Shaping an antibody Fv against a ferredoxin-type protein

The target is a protein from Cytophagales bacteria that contains a 2Fe-2S ferredoxin-type domain. Its site combines an exposed strand, the end of a helix with the following loop, and the C-terminal tail.

Target sequence: MFMETRNINFTLVIGQEEFMIQTSRNQYHSLMTLIADRFNLADFGLCSGMGSCGTCDVEMDGESALGCEITVNDSLANTRIVVDKQLISIY

Starting Fv: VH: EVQLVESGGGLVQPKGSLKLSCAASGFTFDDSFMNWVRQAPGKGLEWVARIIKIDLTVVTYYADSVKDRFTISRDDSQSMLYLQMNNLKTEDTAMYYCVRIPGGYWGQGTSVTVSS VL: DIQMTQSPASLSASVGETVTITCRASGNANKNVAWFQQKQGKSPQLLVYNANKLQDGVPSRFSGSGSGTQYSLKINSLQPEDFGSYYCQHAVLSPSTFGGGTKLEIK

Predicted complex (target, then binder):
């Protein structure tokens, strides 16, 4: 039997835009890396693992979190992630 | 090589309708943000509409000047972008460009003239 | 919605000169600014995106800069092929507003 690739689906809100994201387990190191790959956000993810910048702040199901600390795994599935105060660059 | 070829322009009376097409080749169409941008004769550029697909979400955006009159759509199986233009006005007279993002590739345009 | 006010509307310059075209955003554009060149009778071409990133294949004599509400395109050592119209754009999902354009003419 071919092992089914399990997709992780979650809702991502950036500014006033809402997206249904689909990704594979372990495709990205962190939620921050996933967001940076899908979107061009000028002030997101600038902190290279220093842990104190705040450029990876998200809201996960209403609670503050750091996108660089959230692993892309089953616990992300069906959650609502909000990245506030961001404009999505088209280039 | 990326190629974008627009078609469907022409002369149409006010309140008429016209459907523009853009045939795309040389890239993965599904991954692209596709756009219509227009330029009235002797004037600057005006963004008209955008259609994007990110994972499971397809979203469309329109400039206020065309909202509720124009509809952008795509056929990923044929690598086609469309612009359905209804209730046309003389101010819609322009060259219409198909634009692919990323990379900022533009077609050669198709001319639309709305005149009595 | 952010409006892009481009200046000057027209500019005359000689080959070899350096020119600067500016674009003022009505609010913080957060470096989401692109610059385009349109030669007479041709489609526009992307020069710069994200305020200061040069598109592949664009000569290094072009450069973009700016932040907040003030953005500029600089063209060093003008060449004959650089004459035409230039547009800035607030390059976000919606609305994607263009500046009014700058016509660069040979003196």
């Amino acid at each position: 039997m071919f092992m089914e690739t399990r997709n992780i689906n979650f809702t991502l809100v950036i500014g006033q835009e809402e997206f249904m994201i689909q990704t594979s387990r372990n495709q990205y190191h962190s939620l921050m890396t996933l967001i940076a790959d899908r979107f061009n956000l000028a002030d997101f993810g600038l902190c290279s693992g220093m842990g104190s910048c705040g450029t990876c702040d998200v809201e996960m199901d209403g609670e503050s979190a750091l996108g660089c600390e959230i692993t892309v795994n089953d616990s992300l599935a069906n959650t609502r992630i909000v990245v506030d105060k961001q404009l999505i660059s088209i280039y | 090589e990326v190629q974008l070829v627009e078609s469907g322009g022409g002369l149409v009376q006010p309140k008429g309708s016209l459907k523009l097409s853009c045939a795309a080749s040389g890239f993965t169409f599904d991954d692209s943000f596709m756009n219509w941008v227009r330029q009235a004769p002797g004037k600057g550029l005006e963004w008209v509409a955008r259609i994007i697909k990110i994972d499971l979400t397809v979203v469309t955006y329109y400039a206020d000047s065309v909202k509720d009159r124009f509809t952008i759509s795509r056929d990923d199986s044929q690598s086609m972008l469309y612009l359905q233009m209804n209730n046309l006005k003389t101010e819609d007279t322009a060259m219409y460009y198909c634009v692919r993002i990323p990379g900022g590739y533009w077609g050669q345009g198709t001319s639309v003239t709305v005149s009595s | 919605d952010i409006q892009m006010t481009q200046s000057p509307a027209s500019l005359s310059a000689s080959v070899g000169e350096t020119v600067t075209i500016t674009c003022r955003a009505s609010g913080n554009a957060n470096k989401n600014v692109a610059w385009f060149q349109q030669k007479q009778g041709k489609s526009p071409q992307l020069l710069v995106y994200n305020a200061n990133k040069l598109q592949d294949g664009v000569p290094s004599r072009f450069s973009g800069s700016g932040s907040g509400t003030q953005y500029s395109l600089k063209i060093n050592s003008l060449q004959p092929e650089d004459f035409g119209s230039y547009y800035c754009q607030h390059a976000v999902l919606s609305p994607s507003t263009f500046g009014g354009g700058t016509k660069l003419e040979i003196k």

Every structure and effect on binding here is a computed estimate, presumably reasonable but never measured. Numbering runs sequentially along each chain. Binder residues carry VH or VL, and unprefixed residues are the target's.

At the start, CDR-H2 lies along the strand from F19 to Q22 and reaches R38 and F39, while CDR-H3 and VL surround the tail from L87 to Y91. Each design is built on the best so far, called the template.

What does VH I54A/L56N with VL Y49F do to binding? It is predicted to impair it severely. In the template, VH I54 rests against F19 and F39, VH L56 against M20 and Q22, and VL Y49 against Y91. The variant cannot be placed reliably on the target. Shrinking one hydrophobic side chain and making another polar plausibly loosens the hold on the strand.

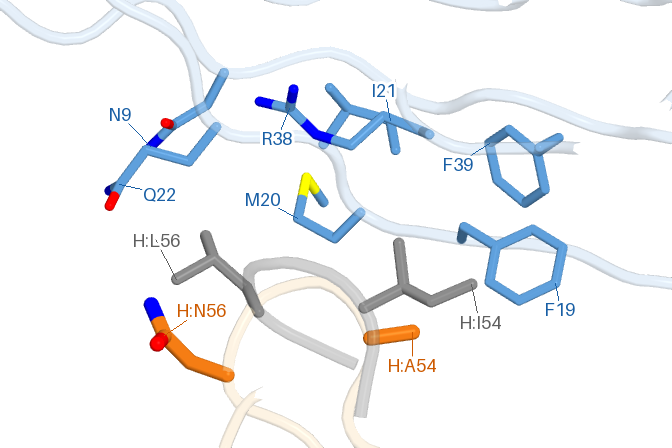
VH I54A/L56N is laid onto the template's pose near F19, M20, Q22 and F39, with old side chains gray, new ones orange and target residues blue. Throughout, dashed lines are the polar contacts of just the one model drawn; only those that persist from model to model count as bonds in the text.

Suppose VH F33L/R50Y/L56I were present: would the Fv bind more poorly? Yes, far more poorly, by prediction. VH F33 and VH R50 originally both touch I90, while VH L56 pairs its backbone with that of M20. Branching closer to the backbone might disturb that pairing, but the surroundings of I90 change too, and no dependable complex emerges to separate these effects.

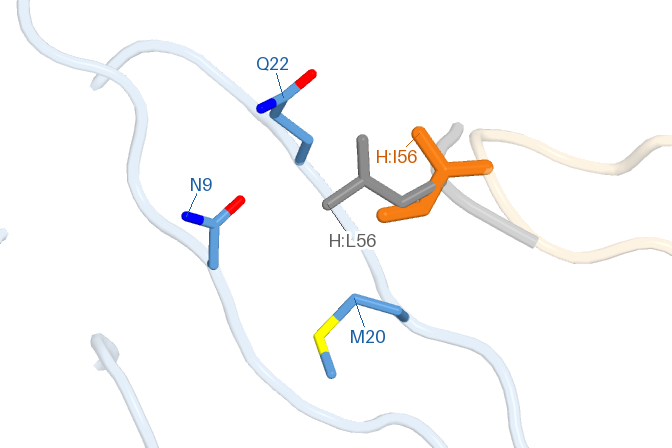
VH L56I is shown with N9, M20 and Q22.

Is VH I54V/P102R with VL N32L positive, negative or null for predicted affinity? Null, most likely, so the template stays. VH V54 keeps F19 and F39, and VH R102 only grazes the target where proline had no steady contact. VL L32 extends from S89 to A42, Q86 and I88. Losses elsewhere, including the hydrogen bond from VH Y61 to E17, may offset the gains.

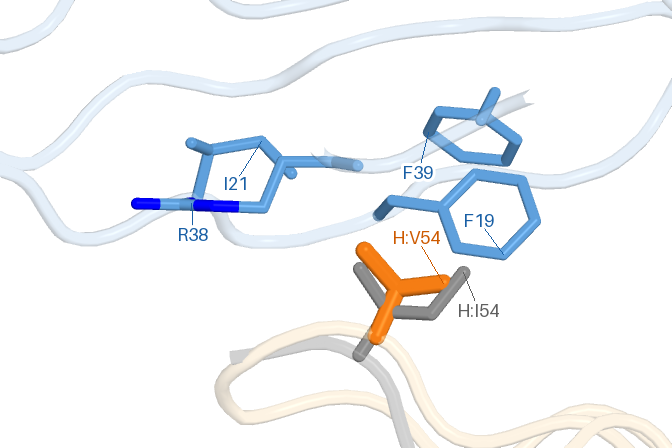
VH I54V is shown with F19, I21, R38 and F39.

How does VH I52T/L56F with VL S96E affect binding? The prediction is much worse, with no trustworthy pose. VH I52 only brushes F19 in the template, as VL S96 does I90. A ring may be too bulky where VH L56 meets M20 and Q22, and glutamate could put a charge beside hydrophobic I90.

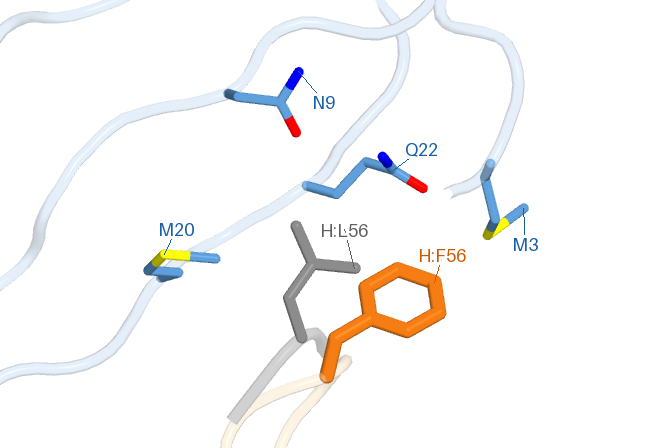
VH L56F appears with M3, N9, M20 and Q22.

Would VH D55G/G104N with VL H90R make a poorer binder? Yes, a far poorer one is expected, and its placement is uncertain. VH D55 forms a salt bridge with R38 and a hydrogen bond to the Q22 backbone, and glycine has no side chain for either. The other substitutions enlarge residues that skim Y91 and L87, possibly crowding the tail.

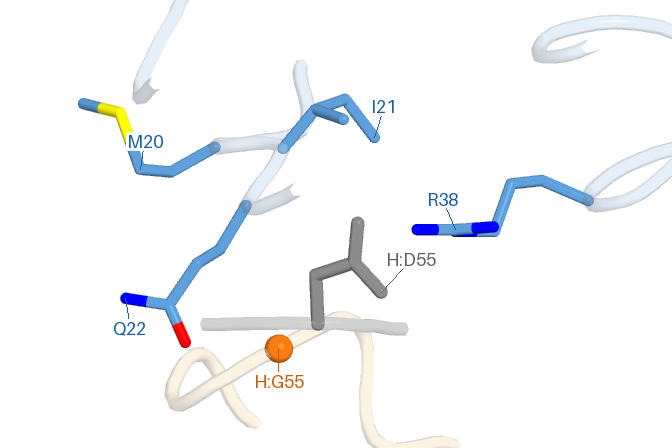
VH D55G is laid onto the template's pose near I21, Q22 and R38.

How should we rate VH I54Y with VL N32I/V92Y for affinity? Strongly negative, in the model. The original residues meet F19 and F39, S89, and L87, respectively. The new contacts are unresolved, but tyrosines may simply not fit where compact aliphatic side chains sit.

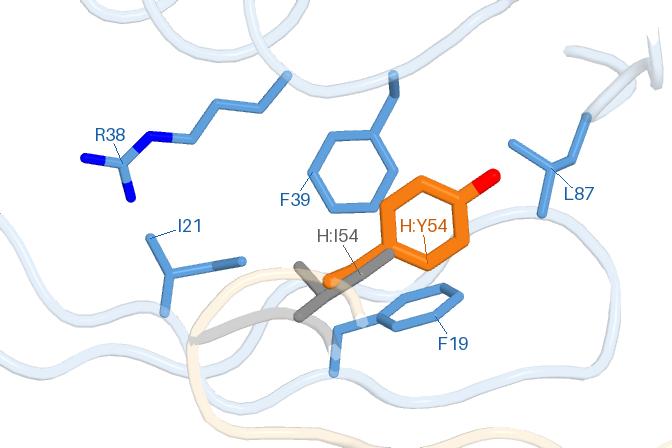
VH I54Y is shown with F19, R38, F39 and L87.

What about VH D55E with VL N50T/V92I? Predicted binding falls sharply, leaving no clear pose. Glutamate keeps the charge of VH D55, but its extra length may spoil the fit to R38 and Q22. The hydrogen bond from VL N50 to S89 and the contact of VL V92 with L87 are also at risk.

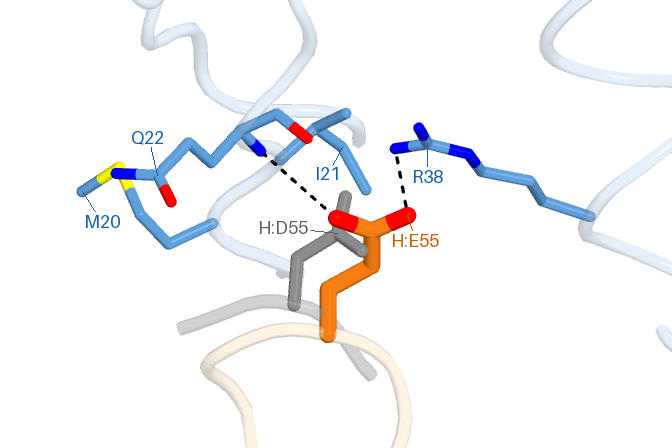
VH D55E appears with M20, I21, Q22 and R38.

Suppose the Fv carried VH D55I/L56F and VL S96T: would it bind less well? Yes, much less well, by prediction. Isoleucine cannot replace the salt bridge from VH D55 to R38, and phenylalanine again adds bulk by M20. VL S96 has only a glancing contact with I90 to lose. With no reliable structure, blaming CDR-H2 remains an inference.

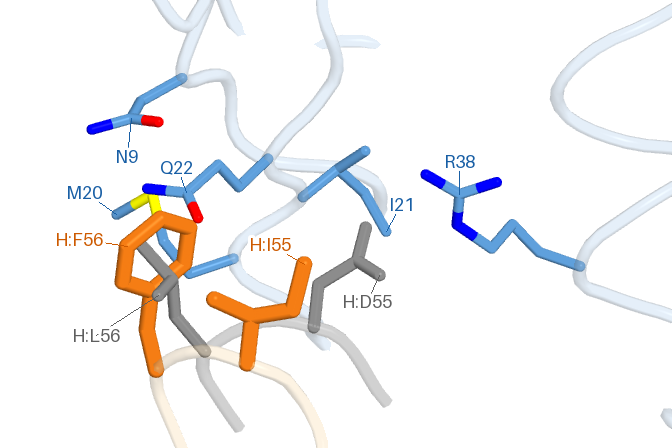
VH D55I/L56F is laid onto the template's pose near M20, Q22 and R38.

Is VH T57Y/G104F with VL N32Y/A91S a gain, a loss or neither? Most likely a large loss of predicted affinity. VH T57 touches F19 and hydrogen-bonds to the M20 backbone, while VL A91 nestles against I90 and Y91. The variant finds no convincing pose, perhaps because rings crowd both the strand and the tail, where VL N32 meets S89 and VH G104 skirts Y91.

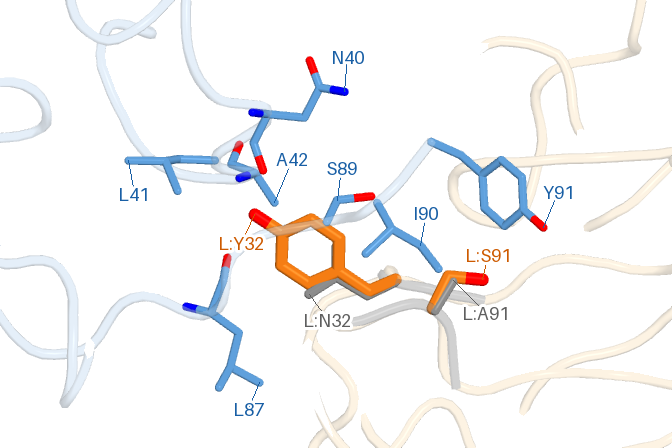
VL N32Y/A91S is laid onto the template's pose near S89, I90 and Y91.

What does VH F33V/I54H with VL L93R/S96T do to binding? It impairs it greatly in the model, and the complex is ill defined. In the template, VH F33 covers I90, VH I54 covers F19 and F39, and VL L93 covers I88 and I90. Smaller, more polar or charged replacements probably suit these oily surfaces less well.

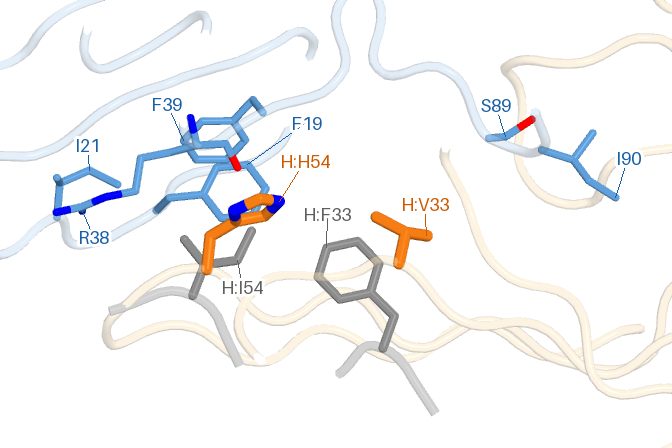
VH F33V/I54H is shown with F19, F39 and I90.

Would VH I101L/P102R with VL V92T make a poorer binder? No, a better one is predicted, and it becomes the template. VH L101 retains I90 and Y91, while VH R102 reaches N40 and Y91, which proline did not. VL T92 trades L87 for faint contacts nearby. Elsewhere, VH F33 gains F39 and VL N30 bonds to the Q86 backbone, though VL A91 loses its backbone bond with I90. Arginine's reach may help, but it also appeared in the neutral design, so context seems to matter.

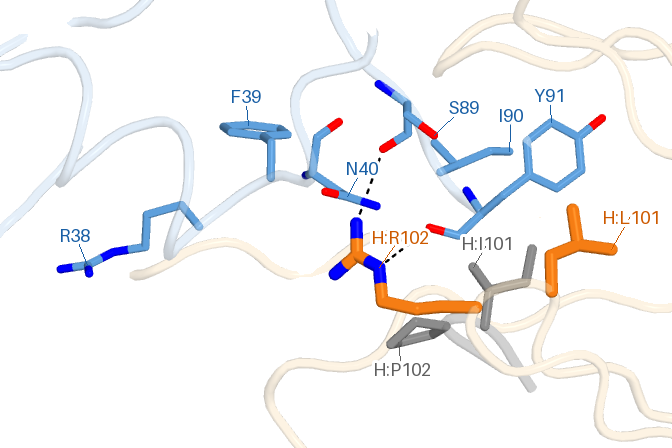
VH I101L/P102R is shown near N40, I90 and Y91, with the old binder laid onto the new pose.

Is VH F33Y/I54V with VL T92P positive, negative or null for predicted affinity? Negative, most likely. VH Y33 touches I88 where phenylalanine touched F39 and I90, suggesting that the hydroxyl fits poorly between them. VH V54 keeps F19 and F39 but drops R38. VL P92 makes no steady contact, and VL N30 lets go of Q86.

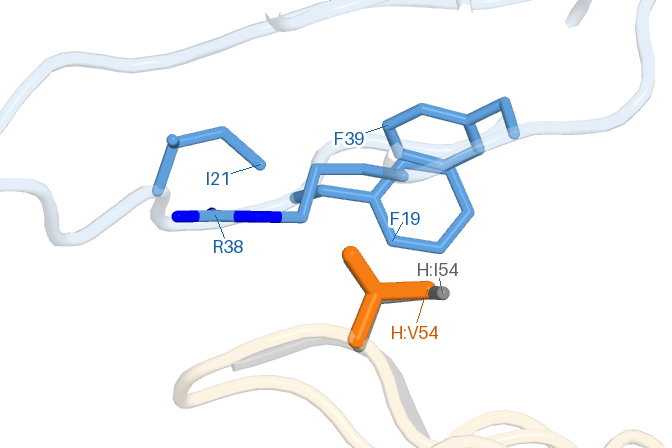
VH I54V appears with F19, I21, R38 and F39.

How does VH D30N/D31Y/I54V with VL N32Q affect binding? It is predicted to improve it, and all four substitutions carry forward. VH V54 preserves isoleucine's contacts with F19, R38 and F39. The longer VL Q32 bonds to the backbone of I88 instead of Q86, and VH D55 regains its packing against Q22. VH positions 30 and 31 have no steady contact before or after, so contacts cannot explain any benefit from removing their charges.

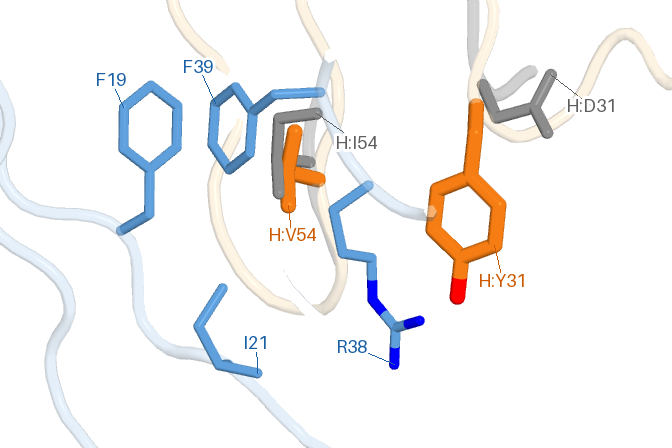
VH D31Y/I54V is shown with F19, R38 and F39.

Suppose VH V54T/T57S/V58I/L101E were present: would binding suffer? Yes, badly, according to the prediction, and the pose shifts. VH T54 keeps F39 but loses F19 and R38, while VH E101 leaves I90 and Y91 for S89. VH S57 retains threonine's contacts, and VH position 58 stays off the interface. Added polarity at two hydrophobic contacts is the likeliest cause.

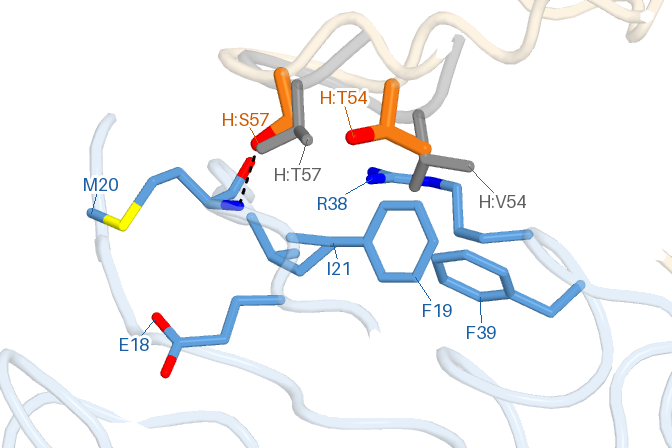
VH V54T/T57S appears with F19, M20, R38 and F39.

How does VH V54M with VL N28L/A91V rate for affinity? Negative, by prediction. VH M54 touches the same residues as valine, and VL L28 loses a marginal contact with Q86. VL V91 still meets I90 and Y91, but the backbones of VL positions 89 and 91 no longer bond to Y91. The larger side chain may nudge the tail out of place.

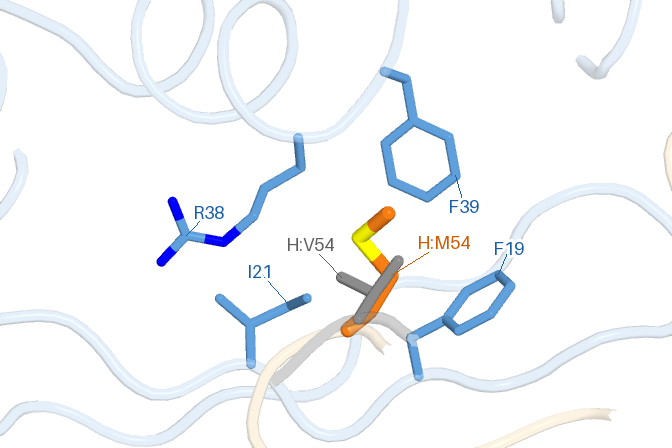
VH V54M is shown with F19, I21, R38 and F39.

What does VH S32N with VL Q89G/P95T do to binding? It improves it in the model, giving a new template. VL G89 gives up glutamine's side-chain hydrogen bond to Y91 but keeps the backbone one. The backbone of VL H90 now bonds to Y91 in place of VL A91, and VL Q32 switches to S89. Glycine may give the tail room to settle, though the other two substitutions, which make no steady contact, could act indirectly.

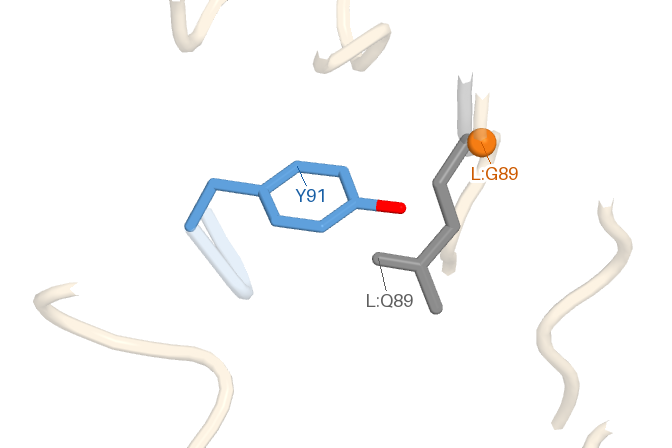
VL Q89G is shown with Y91.

Would VH R50Q with VL N50Y/L93H make a poorer binder? Yes, a far poorer one is predicted. VL Y50 loses asparagine's hydrogen bond to S89, while VH Q50 gains one where arginine only skimmed I90. VL H93 leaves I14 for E17, L87 and the G15 backbone. VH F33 loses both F39 and I90, and the new polar contacts apparently cannot compensate.

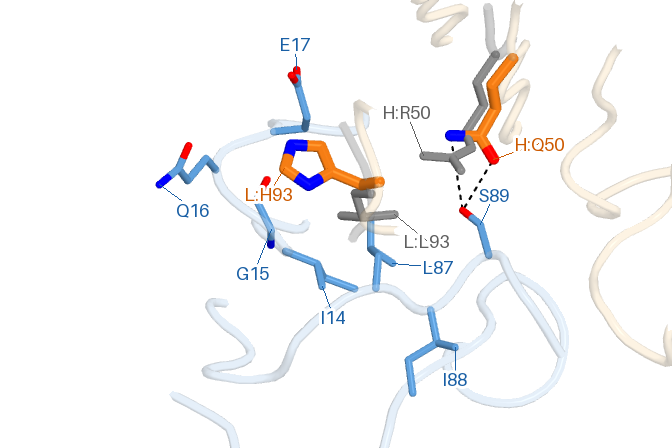
VH R50Q and VL L93H appear with I14, G15, E17, L87 and S89.

The best design overall therefore carries VH D30N/D31Y/S32N/I54V/I101L/P102R and VL N32Q/Q89G/V92T/P95T. It is predicted to bind far better than the start, with a confidently modelled interface in which VH Y31 also touches R38.

Final Fv: VH: EVQLVESGGGLVQPKGSLKLSCAASGFTFNYNFMNWVRQAPGKGLEWVARIIKVDLTVVTYYADSVKDRFTISRDDSQSMLYLQMNNLKTEDTAMYYCVRLRGGYWGQGTSVTVSS VL: DIQMTQSPASLSASVGETVTITCRASGNANKQVAWFQQKQGKSPQLLVYNANKLQDGVPSRFSGSGSGTQYSLKINSLQPEDFGSYYCGHATLSTSTFGGGTKLEIK

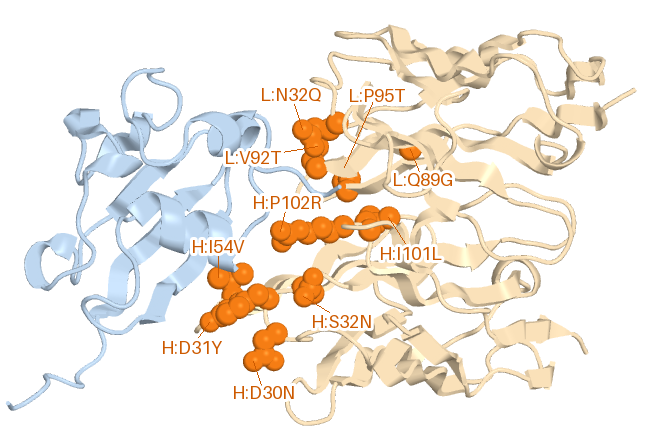
The final complex shows the target in pale blue and the binder in pale orange, with side chains that differ from the start as orange spheres.

So what does this target want? Substitutions always came in groups, so lessons about single positions are inferences. Along the strand, the predictions favor valine or isoleucine at VH 54 against F19 and F39, aspartate at VH 55 for R38 and Q22, and VH L56 and VH T57 beside M20.

At the tail, they favor VH F33 and an aliphatic VH 101 against I90, with VH R102 reaching N40 and Y91. Amides at VL 32 and VL 50 suit S89, small residues at VL 89 and VL 91 accommodate Y91, and VL L93 supplies a hydrophobic contact with I14. They argue against replacing VH D55 or VH L56, putting tiny, polar or bulkier residues at VH 54, and placing charge at VH 101 or VL 93.